Client: The target is a toxin-antitoxin system protein from Candidatus Yanofskybacteria, or possibly one domain of it: MNKDFNKWHDKKANLHDRGSRVFFHEREVWWCSLGLNIGFEQDGKGFNFARPVLVFKKFNNETFWAIPLTTKVKTGKYWFPVNLEDGVKRTAVLSQLRLADAKRLYQKIGVLDEGQYQKLTEAFIKLCRVK

The starting design is an 89-residue minibinder: SKELLRKYGKQLAEIGWNAGEDGPEKSIKKTRKLLKEIAKDFKFSKKEYKKYSKKLDEIANGKLDKEEFNFLFNVYLGLVLAFLAKKAQ

Here is the predicted structure of the unmutated complex.
């Protein structure tokens, strides 16, 4: 369906103007304002143009690597299944990794357990190797 | 030093976020320009600058598809930021 780029531009400007960021930690999953991007993937959903993201690596209180999560069932080298305690099956989309500003985070969903986080980290490392 | 880390962290994140919209060529150009500014402000050695400049060249010339480019480019941006955080300590 058609995207509302005008509403996203307004939301994006408001995000830049916020004076504070939530406290967040690695392995946490948050609703993240992704907005309407060019292309079909990573677009936020609903009124806040948001999608769940995993805080994969925290660089400081302002910046982190975000890995978007989807409820779509997909396979491939960039697609890694993850489960939170809410019973919703999700897939981490490593190919959509983004360096992100924590101002985009607004509601914590849960925490990815250490075992799954370590397996995801192993997959990430394998993908970083250049052949 | 912390003010510089915040300044460049925001700029690196903005580049990474817009990479899909900007495309590879524009994203690499923005990053190369920013790396020069970073290198001056964080006083990179010749070896340090060559390391990060060479890695950016590898991504630019790698004939990567869209998924590969986005992944490796955002990994690169994060590695630059991690290095700046280390130098700022």
């Amino acid at each position: 369906m058609n995207k509302d780029f005008n509403k996203w531009h307004d939301k994006k400007a408001n995000l830049h103007d916020r004076g504070s960021r939530v406290f967040f930690h690695e392995r946490e999953v948050w609703w993240c304002s992704l907005g309407l991007n060019i292309g079909f993937e990573q677009d936020g959903k609903g009124f806040n143009f948001a999608r769940p993201v995993l805080v994969f690596k925290k660089f400081n209180n302002e910046t982190f690597w975000a890995i978007p999560l989807t409820t779509k069932v997909k396979t491939g080298k960039y697609w890694f299944p993850v489960n939170l305690e809410d019973g919703v099956k999700r897939t981490a989309v490593l190919s959509q990794l983004r360096l992100a500003d924590a101002k985009r985070l607004y509601q914590k969903i849960g925490v990815l357990d250490e075992g799954q986080y370590q397996k995801l980290t192993e997959a990430f490392i394998k993908l970083c190797r250049v052949k | 030093s912390k003010e510089l880390l915040r300044k460049y962290g925001k700029q690196l994140a903005e580049i990474g976020w817009n990479a899909g919209e900007d495309g590879p060529e524009k994203s690499i150009k923005k990053t190369r320009k920013l790396l020069k500014e970073i290198a001056k402000d964080f006083k990179f050695s010749k070896k340090e600058y060559k390391k990060y400049s060479k890695k950016l060249d590898e991504i630019a010339n790698g004939k990567l598809d869209k998924e590969e480019f986005n992944f490796l480019f955002n990994v690169y941006l994060g590695l630059v930021l991690a290095f700046l955080a280390k130098k700022a300590q």

Where do they meet?

Consultant: The binder's first and fourth helices face the target's stretch from Leu94 to Arg104, strand residues Phe59 and Trp65, and a helix bearing Phe124, Leu127 and Cys128. All structures and outcomes here are computed, not measured. Each step changes the template, meaning the best binder so far.

Client: True or false: with Trp17→Glu, the binder no longer binds as well as the template.

Consultant: True, predicted binding is far weaker. In the first helix, Trp17 packs against target Leu34, Arg98, Ala100 and Arg104. With glutamate, no reliable complex emerges, so this template seems to depend on the ring's broad cover.

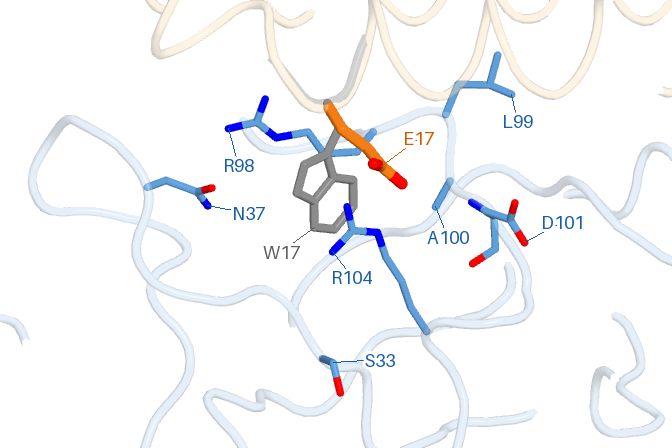
Trp17→Glu overlaid on the template's pose near target Arg98 and Arg104, with the old side chain gray, the new orange and target residues blue. Each close-up shows one of several predicted models, with close polar atoms joined by dashes; the text counts only contacts that most of the models share.

Client: Does Glu67→Ala improve recognition of the target?

Consultant: No, predicted recognition worsens sharply, with no dependable placement. Glu67, in the fourth helix, rests on target Tyr78 and hydrogen-bonds to Ser95. Alanine's methyl group cannot make that bond, which may matter in this template.

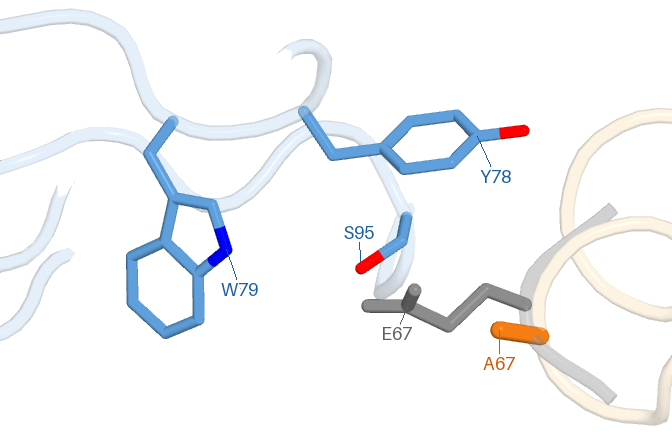
Glu67→Ala in the template's pose, beside target Tyr78 and Ser95.

Client: Is Glu67→Val bad news for binding?

Consultant: Yes, very bad news in the prediction, and the docking is uncertain. Valine offers target Tyr78 more carbon than alanine does, but it cannot bond to Ser95 either, and its branching suits helices poorly.

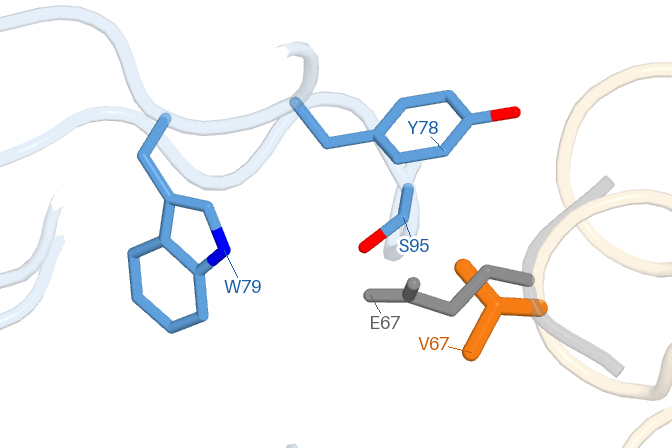
Glu67→Val in the template's pose, beside target Tyr78 and Ser95.

Client: Consider Arg6→Gln, Glu67→Gln, Phe71→Tyr and Leu81→Ala. Do they raise, lower or preserve binding?

Consultant: They lower predicted binding greatly, leaving no clear arrangement. Arg6 forms a salt bridge with target Glu62, which neutral glutamine cannot. Phe71 sits among target Tyr78, Leu94, Leu97, Phe124, Leu127 and Cys128, where a hydroxyl may be hard to bury. Leu81 covers target Phe59 and Thr63, probably beyond alanine's reach. No one change can be singled out.

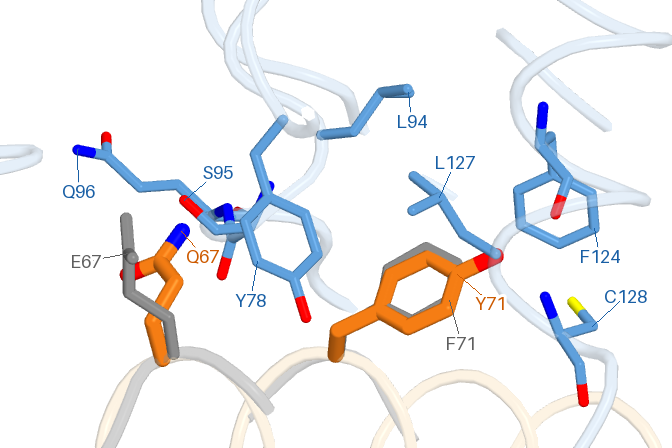
Phe71→Tyr and Glu67→Gln in the template's pose, among target Tyr78, Leu94, Ser95 and Phe124.

Client: Does binding survive Ala13→Leu, Glu21→Leu, Glu67→Gln and Leu79→Ile intact?

Consultant: No, it is predicted to weaken severely, and the binder has no convincing position. Ala13 lies against target Leu99 and Ala100, so leucine may crowd them, though Glu67 also loses its charge. Glu21 has no lasting contact, and Leu79 only grazes target Trp65.

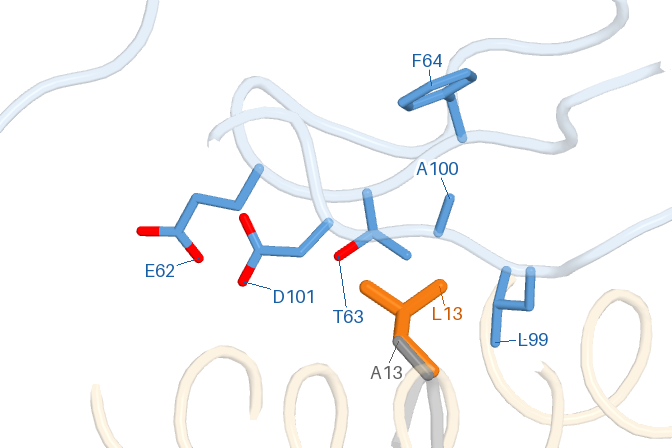
Ala13→Leu in the template's pose, near target Leu99 and Ala100.

Client: Is the variant with Arg6→His, Leu12→Asp, Asn18→Ala and Leu77→Tyr a stronger or weaker binder?

Consultant: Much weaker by prediction, with the complex unresolved. Shorter, mostly neutral histidine is a poor substitute in the salt bridge to target Glu62. Leu12 and Leu77 only brush target Leu99, and Asn18 holds no contact, but replacing those leucines might disturb the binder's own packing.

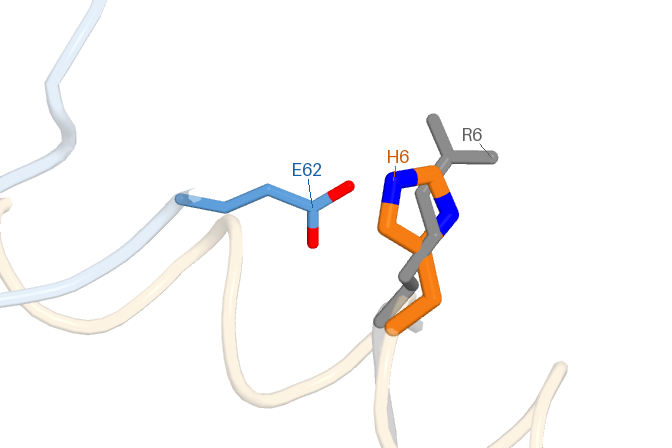
Arg6→His in the template's pose, opposite target Glu62.

Client: True or false: with Trp17→Glu, Lys55→Gln, Glu67→Ala and Ala82→Gly, the binder falls behind the template.

Consultant: True, far behind in predicted binding, with no trustworthy pose. Two of these changes are already costly alone. Glycine also removes the methyl that Ala82 lays on target Phe59 and may loosen the helix. Lys55, in the third helix, makes no regular contact.

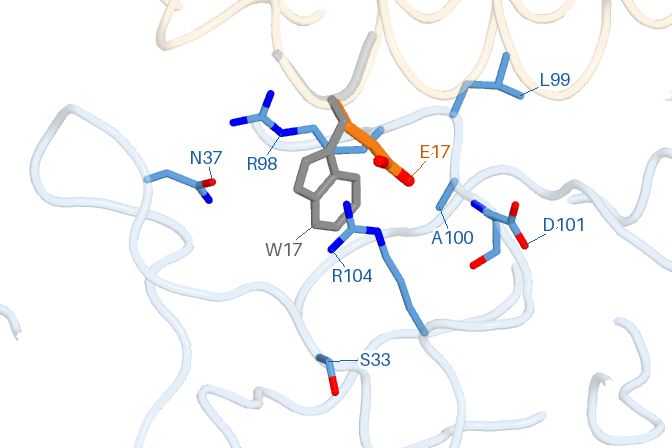
Trp17→Glu in the template's pose, near target Arg98, Ala100 and Arg104.

Client: Does Asn70→Met confer better recognition?

Consultant: No, modelled recognition is far worse, and the placement becomes doubtful. Asn70, in the fourth helix, hydrogen-bonds to the backbone of target Ser95 and Leu97. Methionine has no amide, so it probably covers those polar groups without satisfying them.

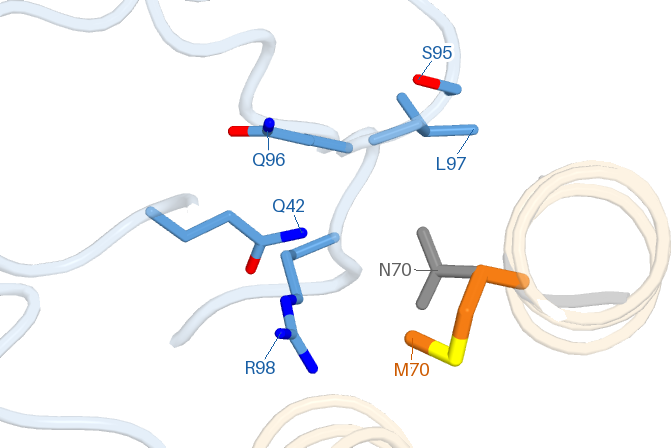
Asn70→Met in the template's pose, beside target Ser95 and Leu97.

Client: And is Asn74→Leu bad news?

Consultant: Yes, a large predicted loss, with no credible complex. One turn along from Asn70, Asn74 bonds to the backbone of target Leu97 and Leu99 and packs against Leu97 and Arg98. Leucine is similar in size but nonpolar, which suggests that filling the space is not enough.

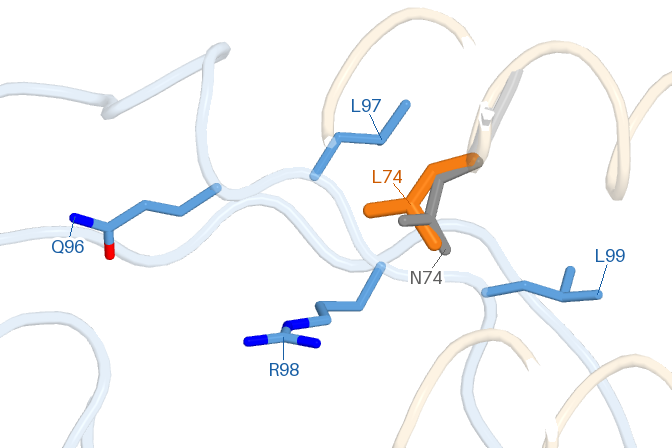
Asn74→Leu in the template's pose, beside target Leu97, Arg98 and Leu99.

Client: Consider Asn74→Gln. Does it raise, lower or preserve binding?

Consultant: It lowers predicted binding markedly. Glutamine keeps the bond to target Leu99 but loses the one to Leu97. Binder Asn70 also loses its bond to Leu97, Trp17's backbone lets go of target Arg98, and Ala13 leaves target Ala100. A new bond from binder Gly20's backbone to target Glu41 does not compensate. The extra methylene seems to shift the whole fit.

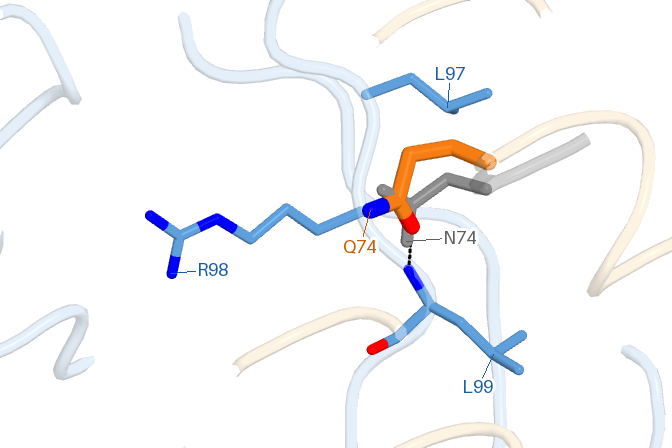
Asn74→Gln beside target Leu97, Arg98 and Leu99.

Client: Does binding come through Trp17→Tyr, Asn70→Leu, Asn74→Val and Ala82→Ile intact?

Consultant: No, it is expected to weaken drastically, and no firm pose appears. Both amides that grip the target backbone are gone, a plausible cause. The smaller ring at 17 and the extra bulk beside target Phe59 cannot be judged separately.

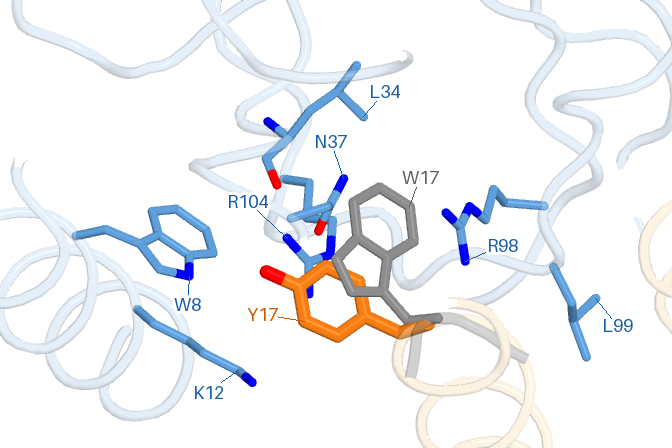
Trp17→Tyr in the template's pose, near target Leu34, Arg98 and Arg104.

Client: With Gln11→Glu, Leu34→Ala, Asn74→Gln and Ala85→Met, is the binder stronger or weaker?

Consultant: Weaker in the prediction, though less drastically than with Asn74→Gln alone. Gln74 still packs on target Leu97 and Arg98, but the hydrogen bonds at that position vanish. Met85 newly reaches target Phe59, which may soften the loss. Binder positions 11 and 34 have no stable contact before or after.

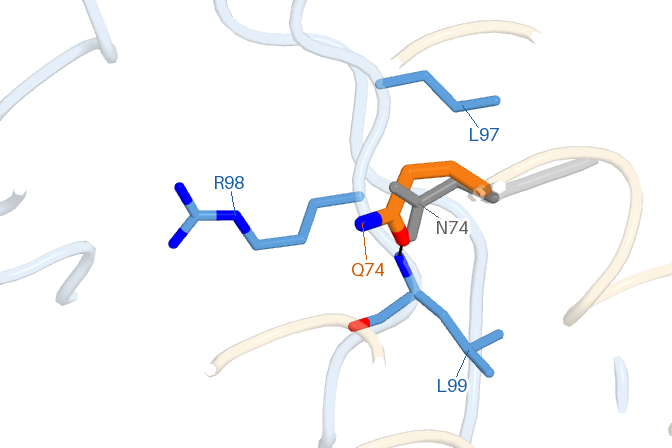
Asn74→Gln with target Leu97, Arg98 and Leu99.

Client: True or false: with Leu81→Met, the binder no longer matches the template's binding.

Consultant: False; it is predicted to bind better. Met81, in the fourth helix, keeps leucine's contacts with target Phe59 and Thr63 and adds Leu99. The longer, flexible side chain probably fills this largely nonpolar patch more fully. This variant becomes the template.

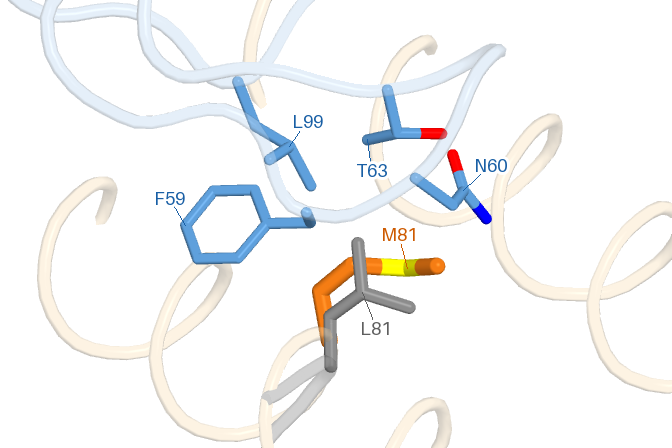
Leu81→Met among target Phe59, Thr63 and Leu99.

Client: Do Trp17→Glu, Gly20→Leu, Glu67→Ala and Ala85→Val improve recognition?

Consultant: Yes, predicted recognition improves, and all four join Met81 in the template. Glu17 trades tryptophan's packing and its bonds to target Leu34 and Arg98 for a salt bridge with Arg104. Ala67 stays on target Tyr78 without the Ser95 bond. Leu20 skims target Arg98, where glycine has no consistent contact, and Val85 packs on target Asn60, whereas alanine just brushes Phe59.

The changes at 17 and 67 each hurt the starting design, so their effect depends on context. Met81, Leu20 or Val85 may steady the complex enough to accommodate them, but the contacts do not settle which.

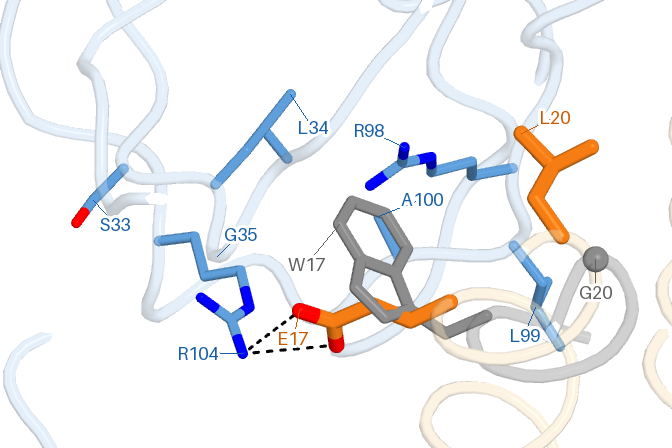
Trp17→Glu and Gly20→Leu near target Leu34, Arg98 and Arg104.

Client: Are Leu12→Asn, Leu20→Phe, Leu72→Ile and Leu77→Phe bad news for binding?

Consultant: Yes, the predicted loss is large, and the docking is unreliable. Leu72 packs on target Cys128, where isoleucine's different branching may fit poorly. Leu12 and Leu77 hardly meet target Leu99, and Leu20 hardly meets Arg98, so the contacts explain little here.

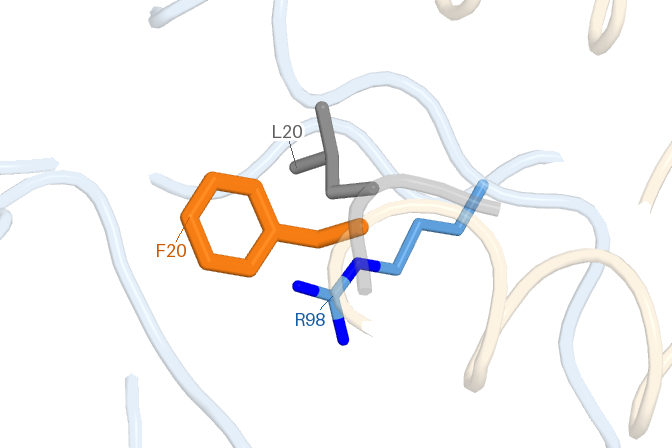
Leu20→Phe in the template's pose, beside target Arg98.

Client: Consider Phe71→Val, Leu72→His, Leu77→Val and Ala82→Trp. Do they raise, lower or preserve binding?

Consultant: They lower modelled binding steeply, with no well-defined complex. Valine probably underfills the pocket around Phe71, histidine brings polarity to target Cys128, and tryptophan may be too large against target Phe59. Any of these could contribute.

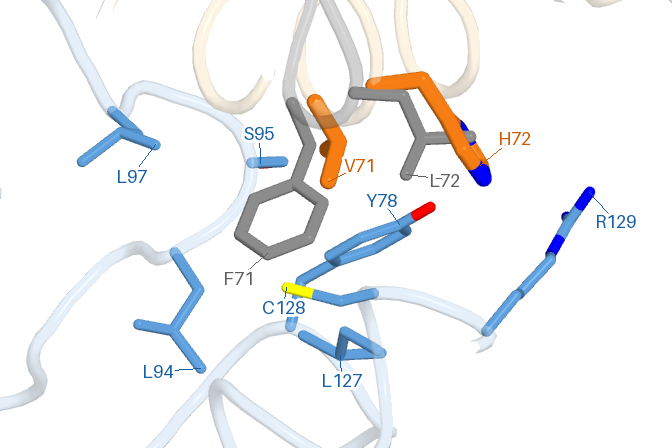
Phe71→Val and Leu72→His in the template's pose, near target Leu94, Leu127 and Cys128.

Client: Does binding survive Phe71→Ala, Gly78→Tyr, Leu79→Trp and Ala82→Ile intact?

Consultant: No, predicted binding falls heavily, and the binder's position is uncertain. Alanine would leave Phe71's pocket mostly empty. Gly78 lies just clear of target Phe59, Trp65 and Leu99, so a ring there may collide with them, and positions 79 and 82 add further bulk near Trp65 and Phe59. The causes cannot be separated.

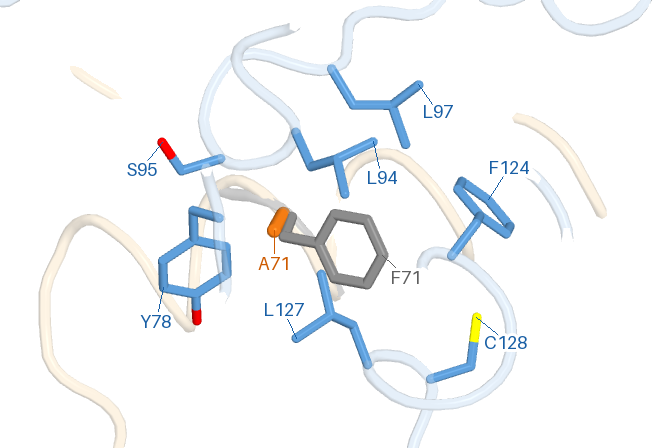
Phe71→Ala in the template's pose, among target Tyr78, Leu94, Leu97 and Phe124.

Client: Which design is best overall?

Consultant: The one carrying Trp17→Glu, Gly20→Leu, Glu67→Ala, Leu81→Met and Ala85→Val. It is predicted to bind far better than the start, with a confidently modelled interface: SKELLRKYGKQLAEIGENALEDGPEKSIKKTRKLLKEIAKDFKFSKKEYKKYSKKLDEIANGKLDKAEFNFLFNVYLGLVMAFLVKKAQ

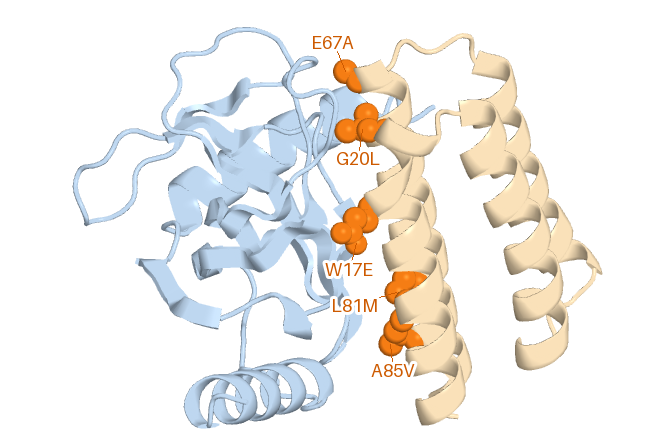
The final complex, with the target pale blue, the binder pale orange and side chains that differ from the start as orange spheres.

Client: What does this target want from a binder?

Consultant: The predictions favor a fourth helix that combines precise hydrogen bonding with nonpolar packing. Asn70 and Asn74 grip the target backbone at Ser95, Leu97 and Leu99. Phe71 fills the pocket around target Leu94 and Phe124, flanked by Leu72 and Val75 on Cys128. Flexible Met81 spans target Phe59, Thr63 and Leu99, the only gain traced to a single change.

Around that core, the best design pairs opposite charges: binder Arg6 with target Glu62, despite the like charge of target Arg21 nearby; binder Glu17 with target Arg104; and binder Glu68 with target Lys77 and Arg129. Glu17 and Ala67 are favored only alongside Leu20, Met81 and Val85.

The predictions argue against nonpolar side chains at 70 or 74, and even against glutamine at 74. They also discourage replacing Phe71 or enlarging Ala13, Gly78 or Ala82, though that evidence comes only from combined changes.